# Tuning a minibinder against a gamma-glutamylcyclotransferase

The target is a glutathione-specific gamma-glutamylcyclotransferase from Alphaproteobacteria, a type of enzyme that breaks down glutathione.

Target sequence: MEPTIDIPNGLRSVPWSDGRRRAHLEATIAQAPDPDAIWVFGYGSLIWDPRFEPLETRFATLDVHRRSFCFWTTMGRGTPEKPGLGLGVVPSDGPVEGLAYRLDPKGLNDVLEALWLREMRAGVYHAEWKRIRTSEGCIHAIVYVANNDHPNFAGDLPLEEQARIIARAKGAMGWSYEYLGRLVKGFKQYGINDTYHEELYKRIMEIISVRQ

Starting binder: MKKEAIKKLRKRFKKRAKAVREYLEKKGDELIKDEDVQNFFSLADNIDDISDEKILIYFSPPG

The site spans a target loop around V14 to S17, a patch formed by M75, A172 and M173, a helix carrying L117, and the backbone of Y43 to S45. Our 63-residue minibinder meets it with three helices and a short tail.

All structures and binding outcomes here come from computation, not from the lab. Each round changes the best binder so far, the incumbent, which stays in place unless beaten.

## Round 1: N39→T + G63→F

The binder's N39 rests against target S17, while G63, at the tail's tip, hydrogen-bonds to the target's Y43 to S45 backbone and E119. Predicted binding deteriorates, and no reliable pose emerges. A phenyl ring may not fit where glycine nestles so closely, though the threonine could share the blame.

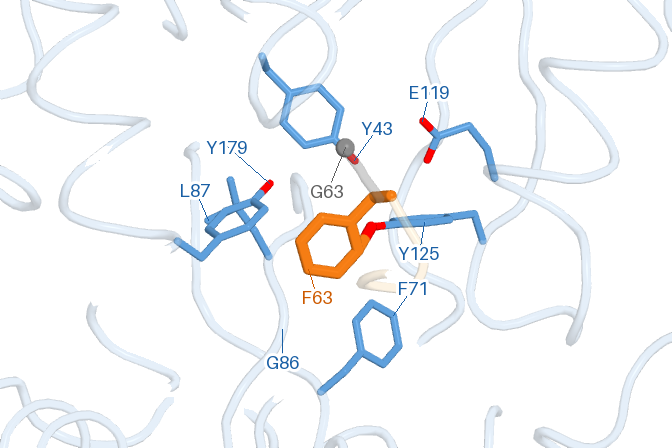
G63→F near target Y43, E119 and Y125, with the old side chain gray, the new one orange and target residues blue. These views use one predicted model apiece and draw its polar contacts as dashes; a bond that most other predictions lack is treated as absent in the text.

## Round 2: N39→S

This time N39, the helix 2 neighbor of target S17, changes alone. Given N39→S, the model expects improved binding. Serine keeps the S17 contact, while binder R12 loses touch with target G171 and A172. A smaller polar group may sit more comfortably against the loop, though the contacts show no clear cause. S39 is carried forward.

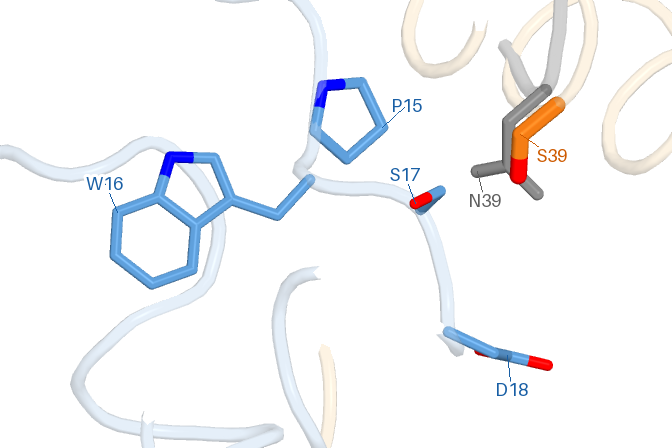
N39→S beside target W16, S17 and D18.

## Round 3: Y23→W + D36→Y

Binder Y23 leans on target I7. D36 touches the target's W16, hydrogen-bonds to S17 and forms a salt bridge with R20. As a result of the pair, much predicted affinity is lost, along with any dependable pose. Tyrosine cannot reproduce aspartate's charge pairing, a plausible cause, although the tryptophan is not tested separately.

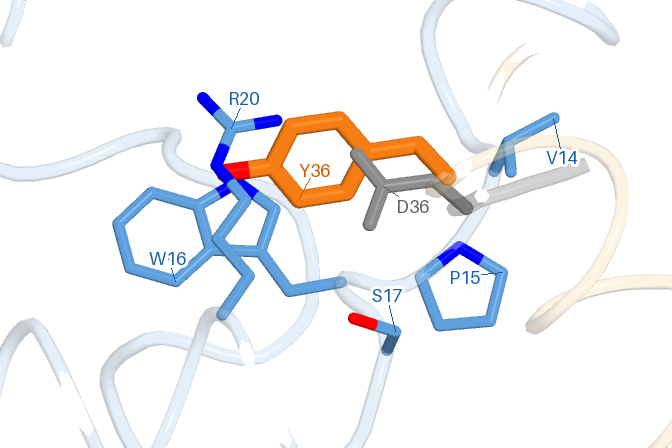
D36→Y overlaid on the incumbent's pose, near target W16, S17 and R20.

## Round 4: E35→D

E35, on binder helix 2, also lies against target S17. Shortening it to aspartate is predicted to be neutral for binding. D35 only grazes S17 but keeps the negative charge, suggesting that close contact here is not essential.

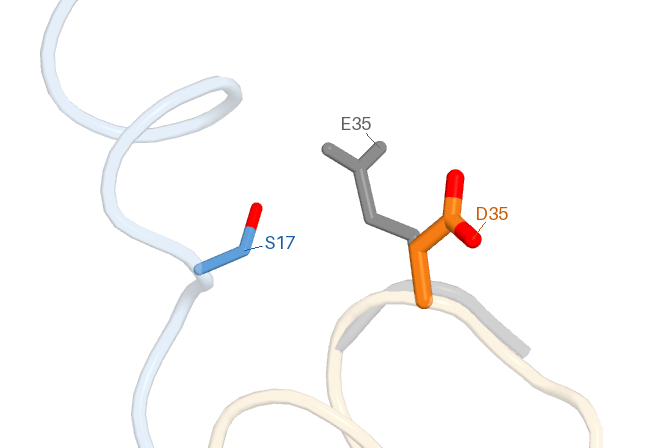
E35→D next to target S17.

## Round 5: A5→I

A5, early in binder helix 1, just brushes target A172 and M173. With isoleucine, predicted binding holds steady. The larger side chain reaches M173, but binder L56 loses that same partner and P61 loses target R77, so the gain may simply be offset.

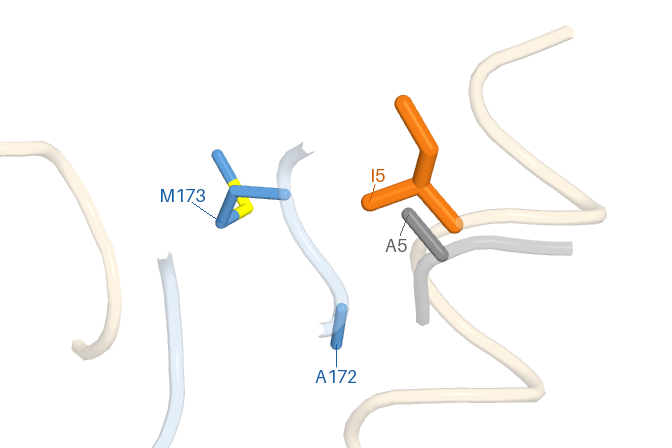
A5→I facing target A172 and M173.

## Round 6: P61→M

In the binder's tail, P61 contacts target R77 and Y179 and hydrogen-bonds to S45 through its backbone. Given methionine, the model expects essentially unaltered binding. All these interactions survive, so the proline ring itself seems dispensable.

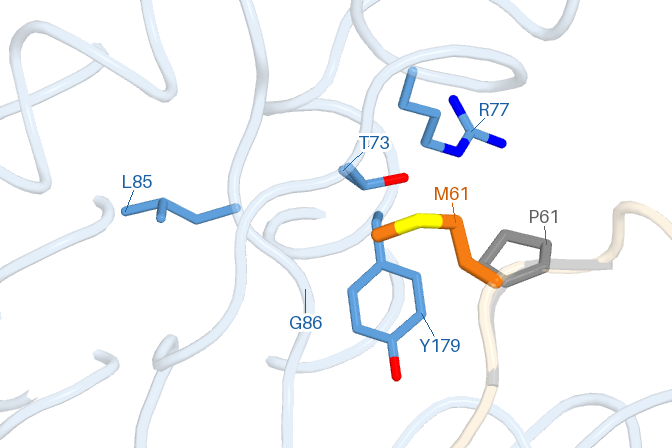
P61→M among target T73, R77 and Y179.

## Round 7: L9→K

Binder L9 sits on the nonpolar target pair A172 and M173. With lysine there, predicted affinity falls. K9 hardly reaches either residue. Binder R12 and F59 pick up contacts on this patch, but K8, F13 and Y23 each lose a target partner. A charged, flexible side chain is probably a poor cover for a greasy surface.

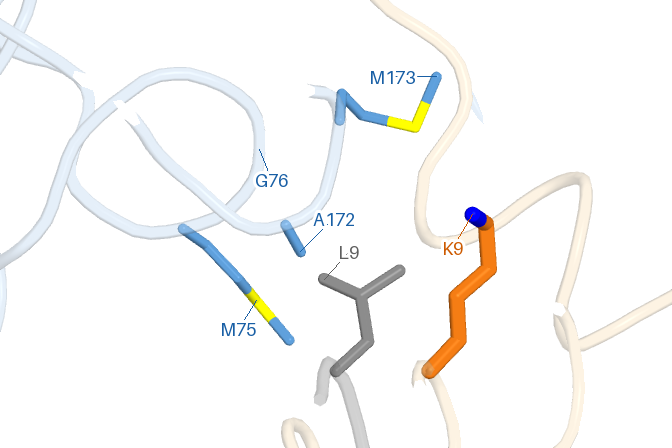
L9→K near target M75, A172 and M173.

## Round 8: R12→Q + L24→I

Binder R12 lies along target M75 and hydrogen-bonds to its backbone, while L24 touches target L11. The pair is neutral for predicted binding. Q12 stays on M75 and bonds to the backbone of target T74, G76 and G78. I24 has no lasting partner, however, and G63 loses its bond to target Y43. New hydrogen bonds need not add up to a better design.

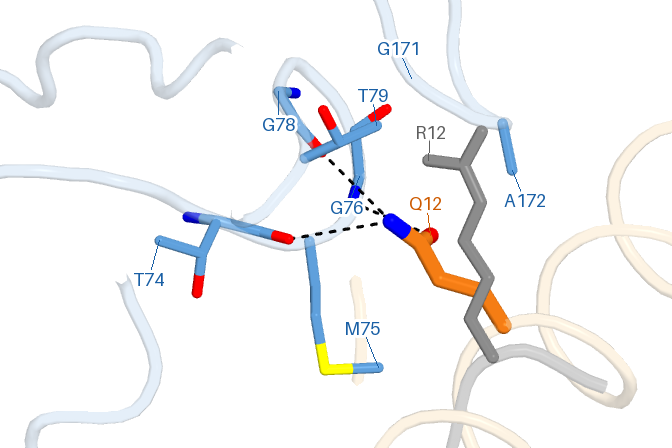
R12→Q beside target T74, M75, G76 and G78.

## Round 9: K15→W + F59→D

Binder K15 has no consistent target partner, whereas F59, on helix 3, presses against target M75. Predicted binding deteriorates sharply, leaving no trustworthy pose. Replacing a hydrophobic ring with a carboxylate beside methionine is the likelier culprit, since burying charge is costly, but the two changes cannot be separated.

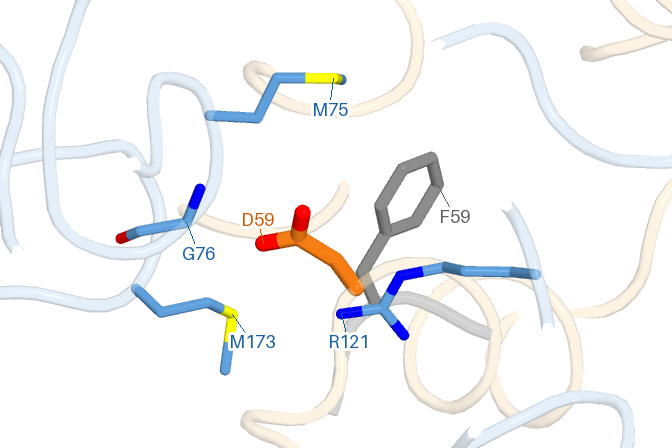
F59→D near target M75, R121 and M173.

## Round 10: D36→N + K54→A

D36 holds the binder's salt bridge to target R20, and K54 lies across target L117. Given these changes, the model expects greatly diminished binding and cannot place the binder with confidence. Asparagine keeps aspartate's shape without its charge, so this round and round 3 both point toward the salt bridge. Trimming K54 may also contribute.

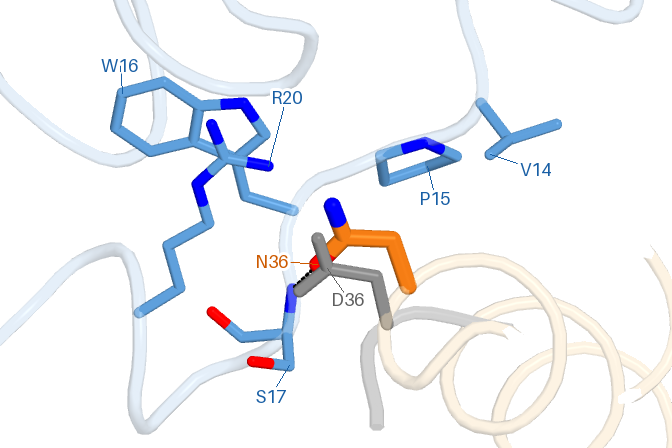
D36→N with target W16, S17 and R20.

## Round 11: F40→S + Y58→L

Binder F40 covers target V14 and P15. Y58 contacts the target's P15, L117 and R121, with a backbone hydrogen bond to R121. Predicted affinity is neither gained nor lost. S40 only skims its partners and L58 keeps just L117. The thinner contacts do not explain the tie, but neither ring appears indispensable.

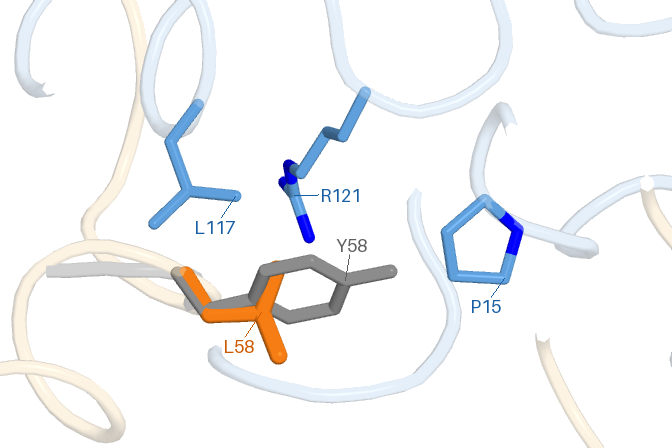
Y58→L among target P15, L117 and R121.

## Round 12: L9→F + E35→H

Binder L9 covers target A172 and M173, and E35 meets target S17. This combination is predicted to be unfavorable for binding. F9 shifts to target M75, H35 scarcely meets S17, and the tail sheds contacts with target R77 and E119. As in round 7, position 9 leaves its patch, though losing the acid at 35 could matter too.

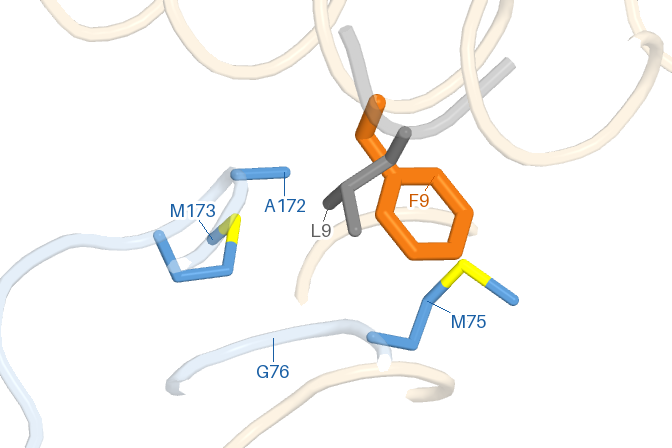
L9→F near target M75, A172 and M173.

## Round 13: E35→W

Now binder E35, beside target S17, is replaced on its own. Predicted binding declines relative to the incumbent. Tryptophan makes only glancing contact with S17, but so does the tolerated aspartate. Lost charge or added bulk is therefore a better explanation than lost contact.

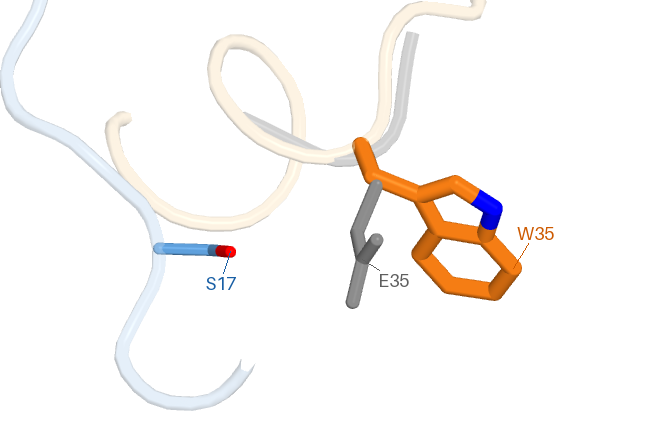
E35→W next to target S17.

## Round 14: Y23→R + E35→R

Binder Y23, against target I7, and E35, against target S17, both become arginine. The model expects far weaker binding and finds no convincing pose. Reversing the charge at 35 fits a preference for an acid there. Yet Y23 is also replaced in round 3, another steep drop, so it may matter in its own right.

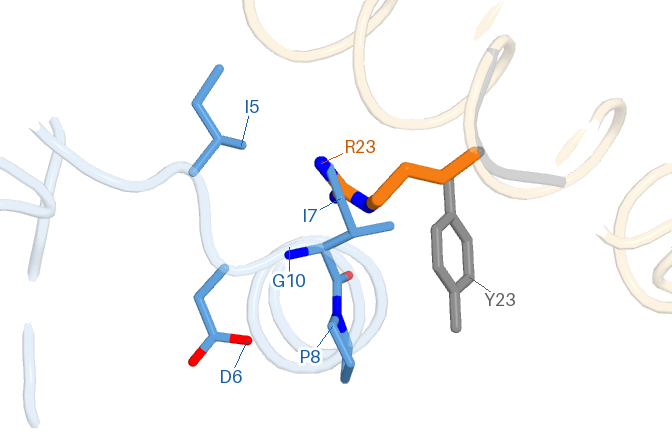
Y23→R overlaid on the incumbent's pose, near target I5, I7 and P8.

## Round 15: K8→Q + F40→Y

Binder K8 touches target A172, and F40 rests on target V14 and P15. As a result of the pair, predicted affinity is gained. Q8 mostly withdraws from A172, Y40 keeps both partners, and G63 adds a backbone hydrogen bond to target Y125. That bond or the reduced positive charge may help, but neither change can be credited alone. Both are carried forward.

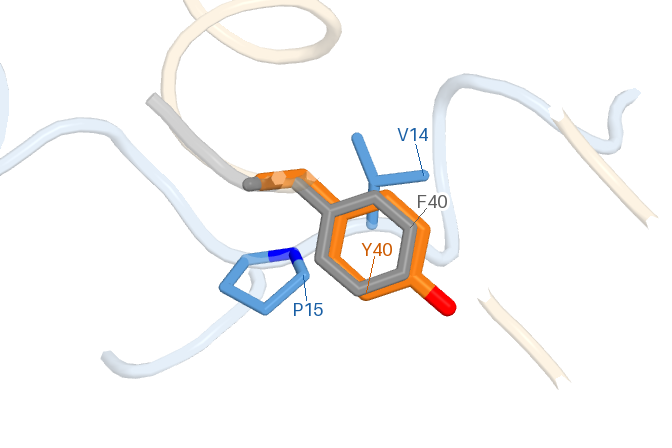
F40→Y over target V14 and P15.

## Round 16: R16→E + Y40→M

Binder R16 hydrogen-bonds to target T74 and lies against M75, while the new Y40 covers target V14 and P15. The pair is favorable for predicted binding. E16 gives up the T74 bond but touches target L11 and M75, and M40 retains V14 and P15. Flexible methionine may mold well to this nonpolar spot, or the arginine-rich site may welcome a less positive helix. Both changes join the incumbent.

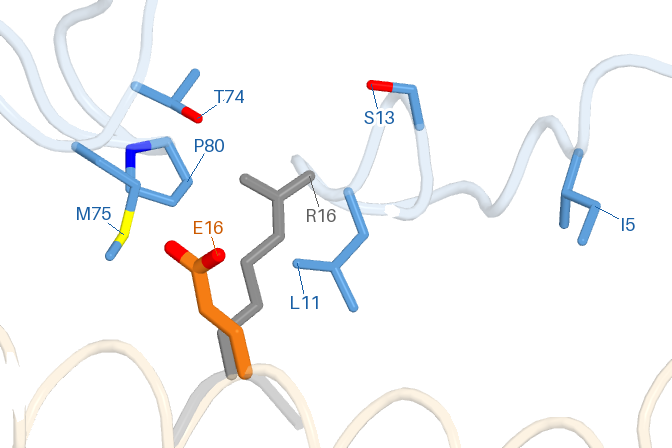
R16→E among target L11, S13, T74 and M75.

## Round 17: A19→I

A19, on binder helix 1, makes no persistent target contact. With isoleucine, predicted binding stays level with the incumbent. I19 just grazes the target's I7 and R12, apparently too lightly to matter.

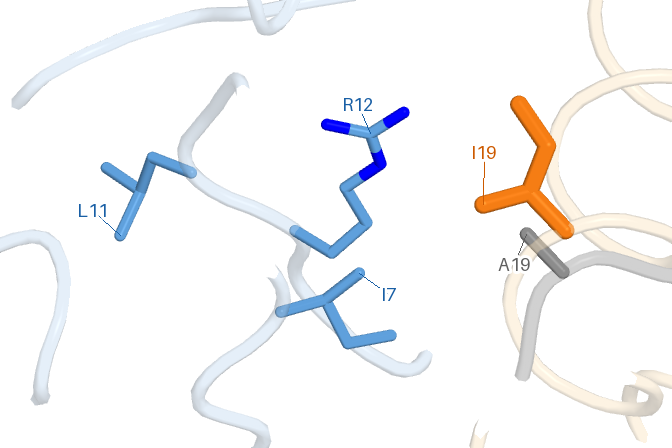
A19→I near the target's I7, L11 and R12.

## Round 18: R12→D + Y58→F

Binder R12 now touches target M75 and T79. Y58 contacts target L117 and R121, bonding to the latter through its backbone. Given both changes, the model expects improved binding. D12 stays on M75, while F58 keeps tyrosine's interactions and adds target P15. Dropping the hydroxyl may let the ring settle closer, and helix 1 again loses positive charge, but their separate effects are unknown. Both are kept.

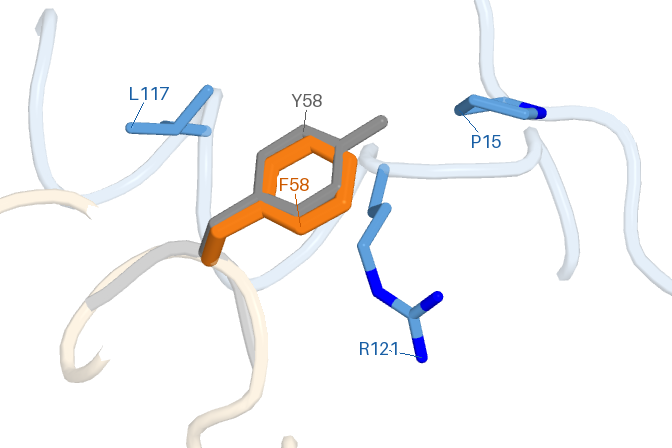
Y58→F among target P15, L117 and R121.

## The final design

The round 18 binder is the best overall, carrying K8→Q + R12→D + R16→E + N39→S + F40→M + Y58→F. Its predicted binding is far better than the starting design's, and its interface is modelled with confidence.

Final binder: MKKEAIKQLRKDFKKEAKAVREYLEKKGDELIKDEDVQSMFSLADNIDDISDEKILIFFSPPG

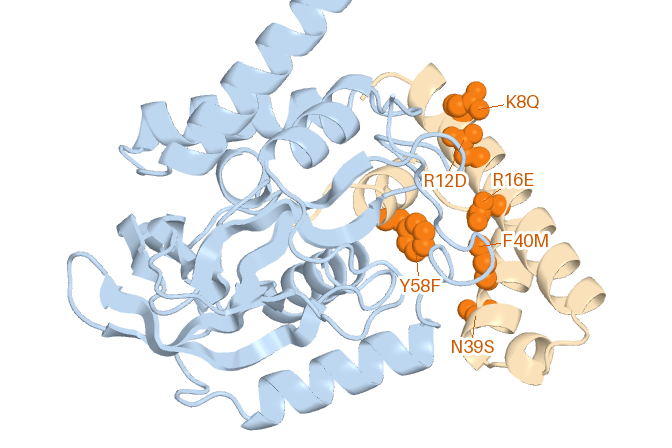
The final complex, with the target pale blue, the binder pale orange and side chains that differ from the start as orange spheres.

## What this target wants

On binder helix 2, the predictions favor D36 paired with target R20, an acid at 35 and a small serine at 39 beside target S17. Methionine at 40 suits target V14 and P15, though this position is permissive.

They also favor nonpolar cover: L9 on target A172 and M173, F13 and F59 on target M75, and F58 across target P15, L117 and R121. The tail binds largely through its backbone, with G63 tucked against target Y43 to L46. Neutral or acidic residues at binder positions 8, 12 and 16 accompany the later gains, although always alongside another change.

The clearest things to avoid are lysine at 9 and tryptophan at 35, each predicted to weaken binding alone. Paired changes also argue, less directly, against removing the charge at 36, putting charge at 59, enlarging G63, or replacing Y23 or K54. Extra hydrophobic bulk at 5 or 19 brings no predicted benefit.